# Side-chain swaps in a minibinder against a Cyanovirin-N domain-containing protein

The target was a Cyanovirin-N domain-containing protein from Magnaporthaceae.

Target sequence: MSKMRCKWAICFLLGLGLCAAIDQRPMDDFGSSCDPRSIKVDGRHATAVCRTILGDLRCSRVDLTECIKNSYGSLQADPKESGPSFFQECFNCSNKPQTGGLATSAPTFLHCQCDPKTGAPRSNWPAAVMDINTVIDNIDGILQCNGRHGMLWHGC

Starting binder sequence: MMSVREKYREALRELMDAFYEMREKGINISPFLEIWYEVTKDMSLEEQVKFAKAMIEFLKKILEENQ

Every structure and effect described here was computed by a predictive model, not measured.

## 1. E21D

E21D made predicted binding stronger. On the binder's first helix, E21 had had no steady partner, whereas the shorter aspartate formed a salt bridge with target R25, which already paired with binder D17. The shorter chain probably placed its carboxylate better, enough to offset binder Y8 slipping off target G147. This design became the parent.

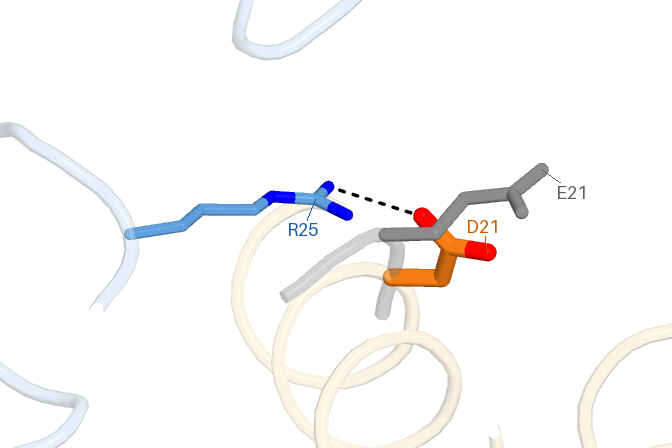
E21D beside target R25, with the old side chain in gray, the new one in orange and target residues in blue. Dashes in these pictures mark polar contacts in a single prediction; the text follows the consensus of the predictions, so the two can differ.

## 2. R23K

For R23K, the predicted call was no real difference. In helix 1, R23 had lain against target I53 and L54 and hydrogen-bonded to the I53 backbone. Lysine kept only the L54 contact, and binder R5 lost its bond to the target V135 backbone. New packing, of binder M16 against target I53 and binder L12 against target D28, may have compensated. The parent kept R23.

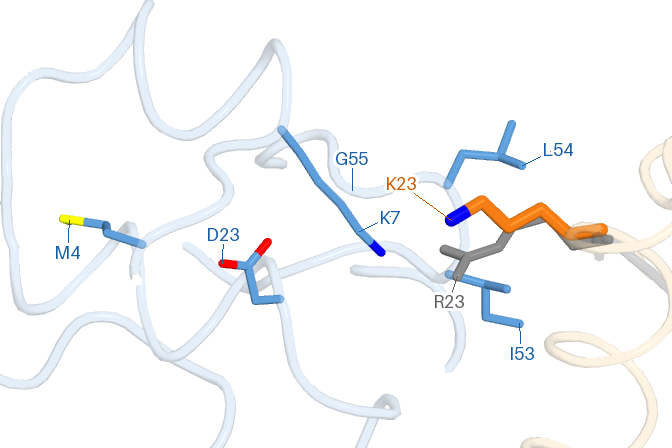
R23K with target I53, L54 and G55.

## 3. L12N

The L12N variant was expected to bind far more weakly than the parent. From the middle of helix 1, leucine had rested on target D137 and I139. Asparagine touched only I139, and binder R9 stopped packing against target T134. Contacts gained elsewhere did not rescue the design, perhaps because a polar amide is costly to bury against isoleucine. L12 stayed.

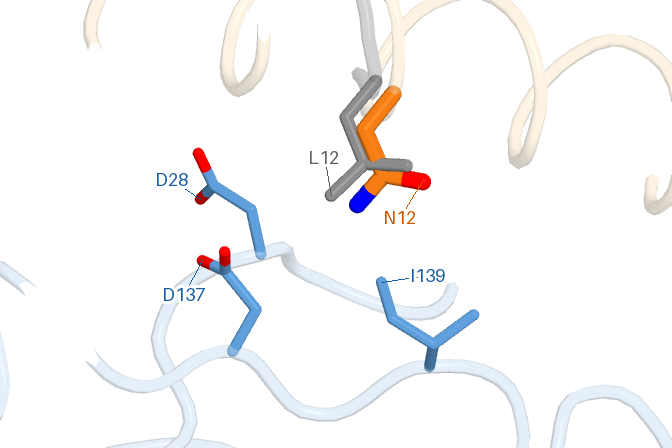
L12N among target D28, D137 and I139.

## 4. R5L

The R5L variant bound much worse in the model. Near the start of helix 1, R5 had hydrogen-bonded to the backbone of target T134 and V135, packed against V135 and formed a salt bridge with target D137. Leucine, with neither charge nor side-chain donors, only grazed that surface. Losing the polar network was the likely cause, and the swap was dropped.

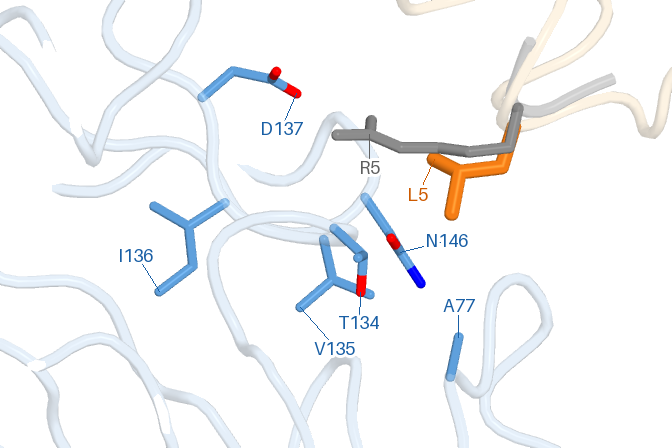
R5L with target A77, T134, V135, D137 and N146.

## 5. R5K and D21I

Together, R5K and D21I sharply weakened predicted affinity. The binder could not be placed with confidence, so there were no new contacts to interpret. The swaps removed both the arginine that had gripped target T134, V135 and D137 and an acid that had paired with target R25. Either loss could have mattered, and neither swap was kept.

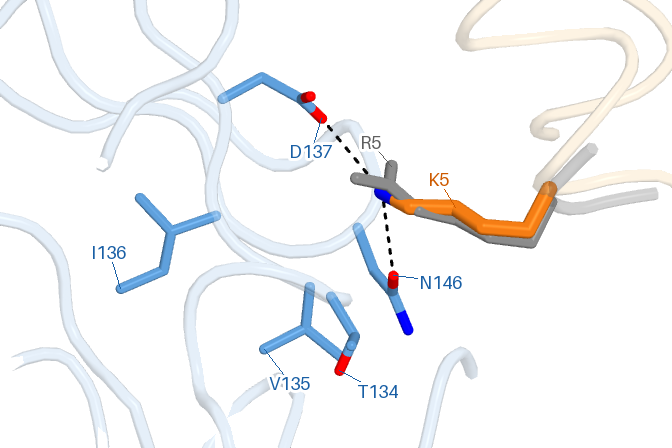
R5K with target T134, V135 and D137.

## 6. R5Y and L12R

With R5Y and L12R on the binder, computed binding was far down against the parent. Tyrosine hydrogen-bonded to target D137 and the V135 backbone, but lacked arginine's salt bridge and its bond to target T134. Binder R12 kept leucine's packing partners and added salt bridges to target D28 and D137. These plausible contacts did not explain so large a fall, though burying a charge beside target I139 may have been costly. The parent stood.

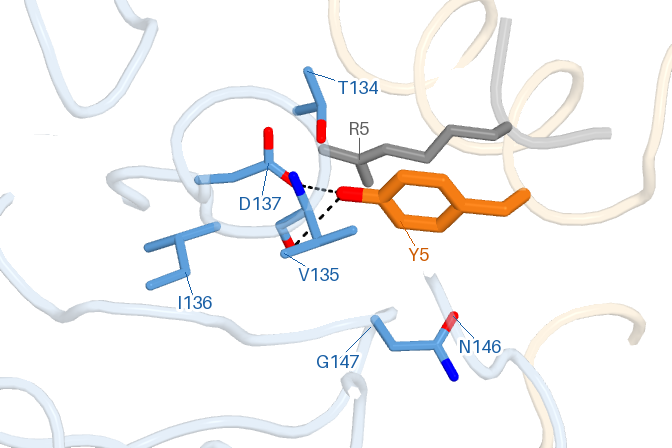
R5Y with target V135, D137 and N146.

## 7. D17S and L45M

D17S with L45M made predicted binding weaker. Serine in helix 1 gave up the salt bridge to target R25, while methionine in helix 3 sat against target N146 as leucine had. Nearby packing shifted, with binder Q48 no longer resting on target G147 nor binder Y8 on target Q144. The damage could have come from either site, and both swaps were discarded.

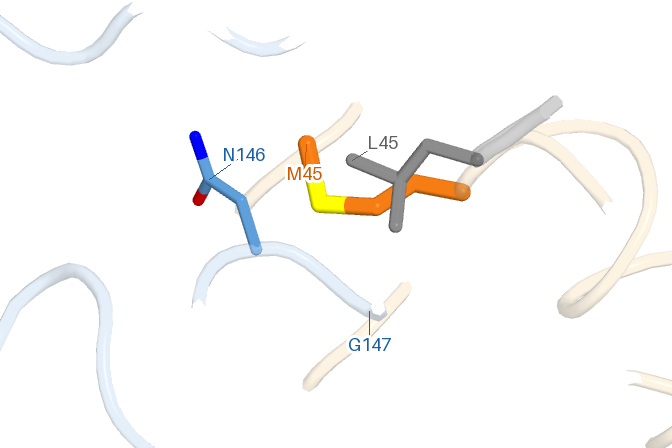
L45M beside target N146 and G147.

## 8. I29V and D42G

For I29V with D42G, the predicted call was better. In helix 2, I29 had packed against target I53, and the smaller valine only brushed I53 and L54. Binder position 42, in a loop, had no steady target contact before or after. The contacts did not explain the gain, although glycine may have eased the turn between helices. Both swaps joined E21D in the new parent.

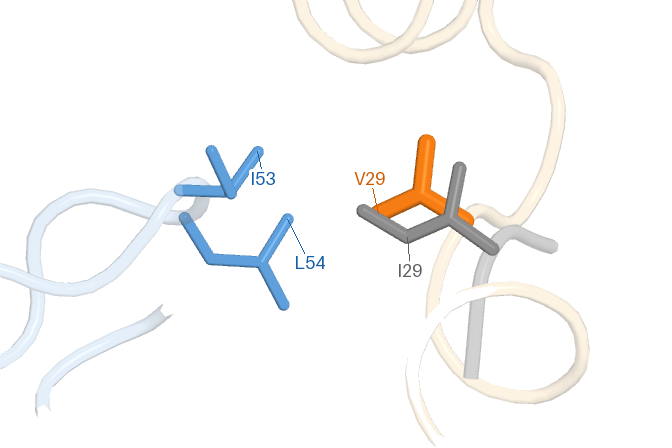
I29V beside target I53 and L54.

## 9. Y37H

The Y37H variant was expected to bind more weakly than its parent. The tyrosine, in helix 2, had leaned on target H149, whereas histidine settled against target I139 and I142. A smaller, more polar ring was presumably a poor match for two aliphatic side chains and no substitute for the H149 contact. Y37 was retained.

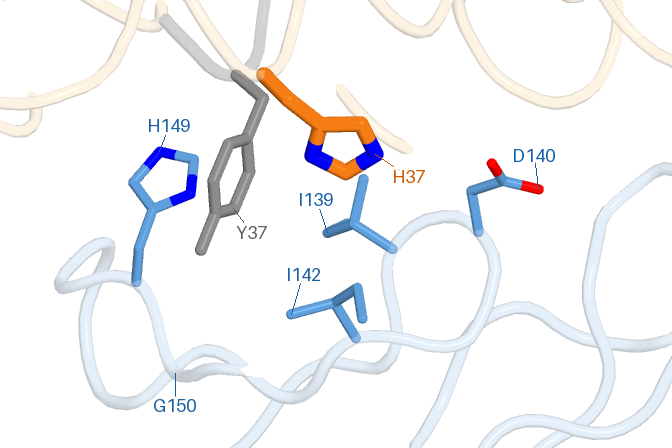
Y37H among target I139, I142 and H149.

## 10. Y8W and R13K

The variant carrying Y8W and R13K, both in helix 1, bound worse in the model. Tryptophan stayed on target G147 and reached target D137, but lost tyrosine's hydrogen bond to target Q144. Binder L12 also came off D137, suggesting crowding by the larger ring. Lysine formed a salt bridge with target D28, which arginine had hardly reached, yet the pair was still a net loss and was dropped.

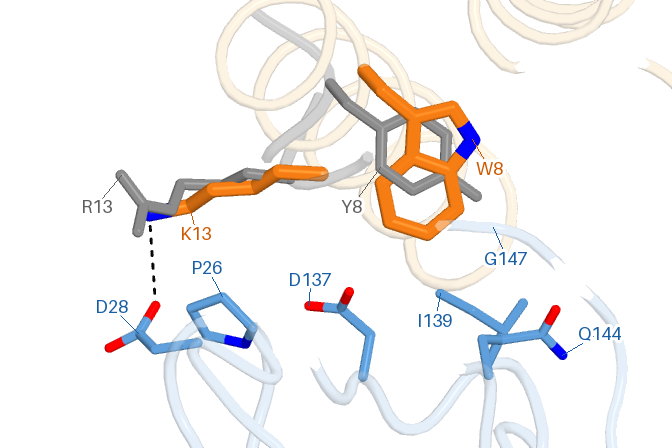
Y8W and R13K with target D28, D137, Q144 and G147.

## 11. Y37H and L63R

Y37H combined with L63R greatly weakened predicted affinity. Histidine again traded target H149 for I139 and I142, while binder position 63, in helix 3, had no steady target contact with either side chain. The fall exceeded that for Y37H alone, which implicated L63R, though no contact accounted for it. Arginine may have disturbed the packing of the binder's own helices. Neither swap was kept.

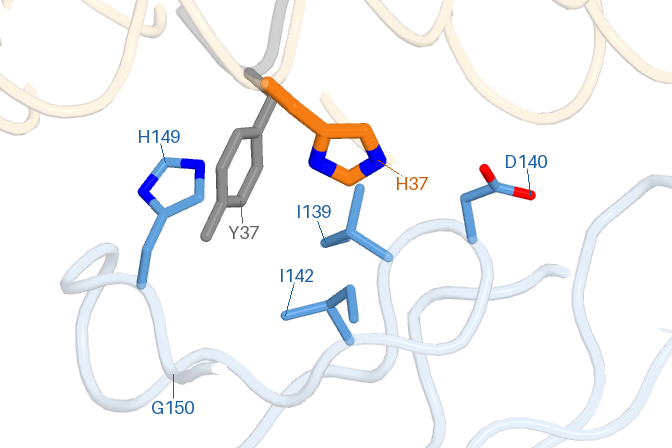
Y37H with target I139, D140, I142 and H149.

## 12. Y8W and Y37H

With Y8W and Y37H on the binder, computed binding was down against the parent. Tryptophan spread over target D137, I139 and G147, and binder L12 again lost D137. Histidine hydrogen-bonded to target D140 and touched target I142. These additions apparently did not make up for the tyrosines' contacts with target Q144 and H149, and both tyrosines stayed.

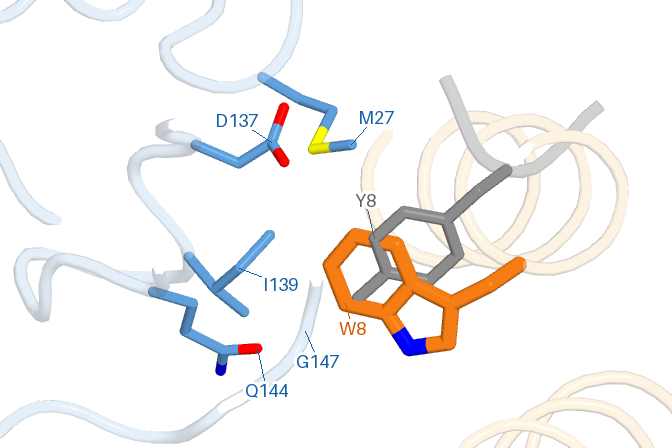
Y8W with target D137, I139, Q144 and G147.

## 13. R9K and D17S

R9K with D17S made little difference to predicted binding. In helix 1, lysine preserved R9's salt bridge to target D137 but not its packing on target T134 or its bonds to the N133 and I136 backbone. Serine this time hydrogen-bonded to target R25, replacing the salt bridge. Keeping a charge at one site and a polar link at the other may have sufficed. The parent was unchanged.

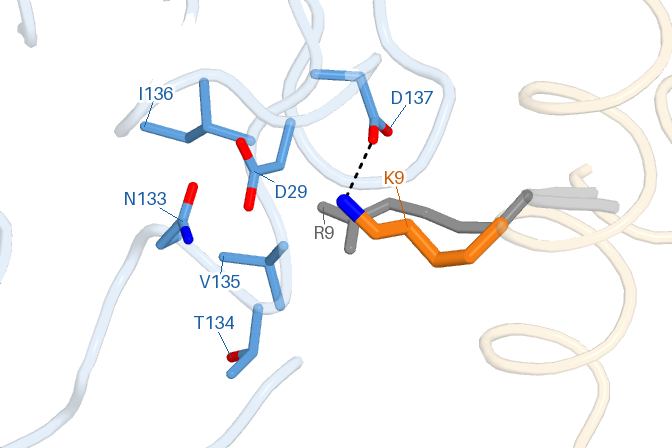
R9K with target N133, T134, I136 and D137.

## 14. R9K and Y37H

For R9K with Y37H, the predicted call was worse. Lysine again held only target D137, histidine left target H149 for I139 and I142, and binder Y20 lost its contact with target P26. The outcome resembled that of Y37H alone, so the histidine could have accounted for it with little help from lysine. The design was set aside.

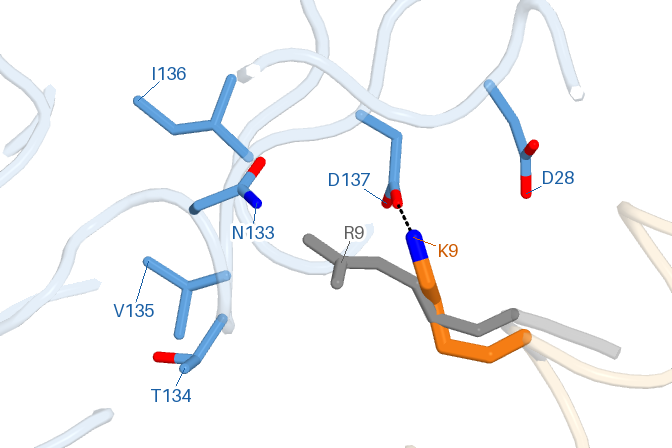
R9K near target D28, N133, T134 and D137.

## 15. Y8W and F32Y

The design with Y8W and F32Y was expected to bind more weakly than the parent. Tryptophan once more lay against target D137 and G147 without bonding to target Q144. Neither ring at binder position 32, in helix 2, engaged the target steadily. The missing Q144 bond was common to every Y8W design and was a reasonable suspect, although that swap never came alone. The parent stood.

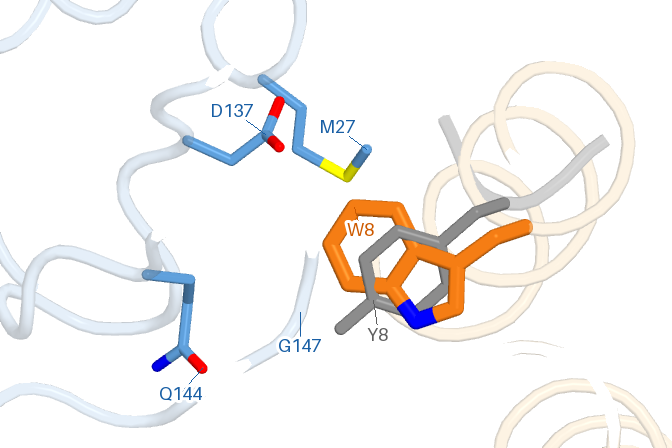
Y8W with target M27, D137, Q144 and G147.

## 16. L12F and K41P

The L12F and K41P variant bound far worse in the model. Phenylalanine touched target D137 and I139 just as leucine had, and binder position 41, in the loop after helix 2, only skimmed target H149 either way. The contacts thus offered no explanation. The ring may have been too bulky, or proline may have strained the loop. Neither was carried forward.

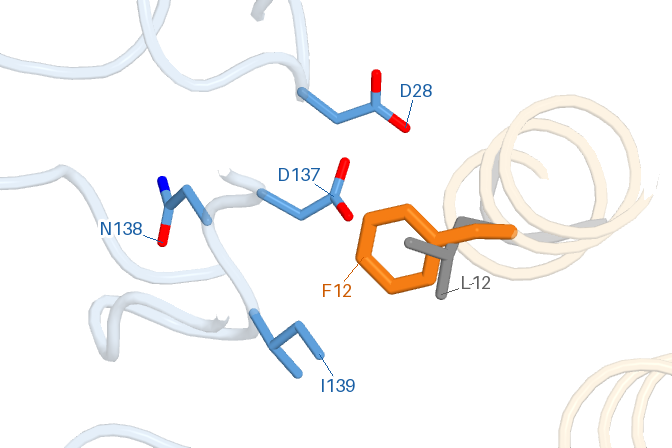
L12F among target D28, D137, N138 and I139.

## 17. Y8A and R13Q

Y8A together with R13Q severely weakened predicted affinity, and the model gave no reliable placement for the binder. In the parent, Y8 had engaged target Q144 and G147, while R13 had only grazed target D28. Removing the tyrosine ring therefore seemed the likelier cause, but the two effects could not be separated. Both swaps were dropped.

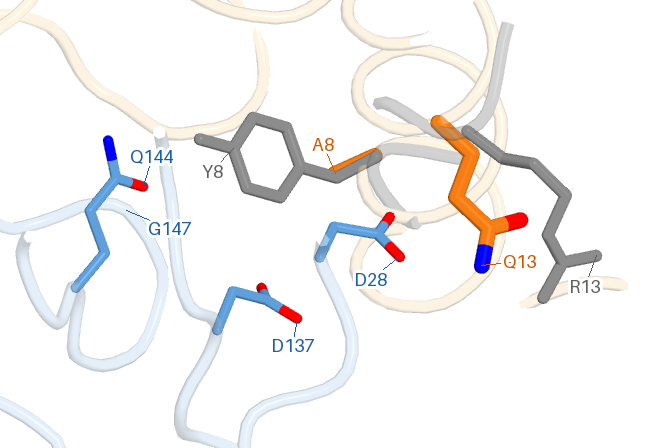
Y8A and R13Q with target D28, Q144 and G147.

## 18. L12I and V29I

With L12I and V29I on the binder, computed binding was down against the parent. Isoleucine at position 12 kept target I139 but lost D137, perhaps because branching nearer the backbone changed its reach. V29I restored the starting residue, which packed against target I53 and L54, but it also undid half of an earlier favorable pair. Either swap might have contributed, and neither was kept.

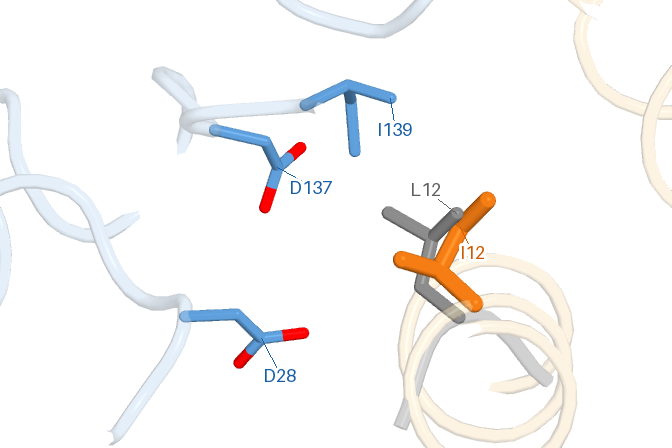
L12I with target D28, D137 and I139.

## 19. S30K

S30K made predicted binding essentially no different. Serine in helix 2 had scarcely reached target L54, and the longer lysine lay against it. The extra contact from such a flexible side chain was presumably worth little, and the parent kept S30.

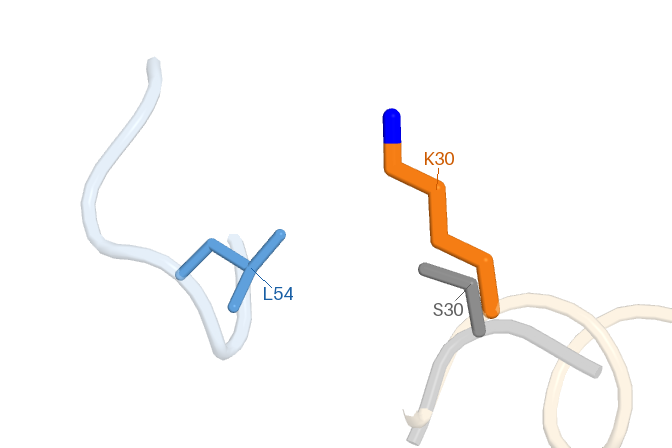
S30K beside target L54.

## The final design and what the target favored

The best design overall was design 8, carrying E21D, I29V and D42G. It was predicted to bind better than the starting binder, with moderate confidence in the modelled interface.

Final binder sequence: MMSVREKYREALRELMDAFYDMREKGINVSPFLEIWYEVTKGMSLEEQVKFAKAMIEFLKKILEENQ

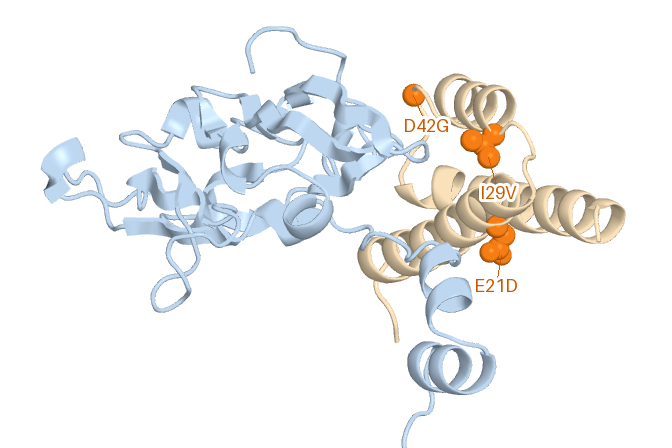
The whole final complex, with the target in pale blue, the binder in pale orange and the side chains changed by E21D, I29V and D42G as orange spheres.

The predictions favored a binder anchored through helix 1. The clearest preferences were for arginine at position 5, pairing with target D137 while bonding to the neighboring backbone, and leucine at position 12, fitting against target D137 and I139. Every design that altered either fared worse, although only R5L and L12N were tested alone. Tyrosine was preferred at binder position 37, against target H149, and apparently at position 8, where it bonded to target Q144. Position 9 held a positive charge near D137 throughout, and lysine seemed tolerable there.

Around target R25, the predictions favored aspartate over glutamate at binder position 21, alongside a residue at 17 able to keep a polar link. Target I53 was covered by binder F19, Y20, R23 and L33, and lysine served about as well at 23. Extra packing from positions 29 and 30 brought no evident benefit, and V29 and G42 were favored as a pair. Binder T40, L45 and Q48 completed the interface at target H149, N146 and G147, though their individual worth was not established.

The predictions argued against a hydrophobic replacement for binder R5, a polar or differently shaped residue at 12, and changes of ring size at 8 or 37. More tentatively, they disfavored proline at 41 and arginine at 63, where the binder's own fold may have been at stake. New salt bridges and extra packing did not rescue designs that had given up R5, Y8, L12 or Y37.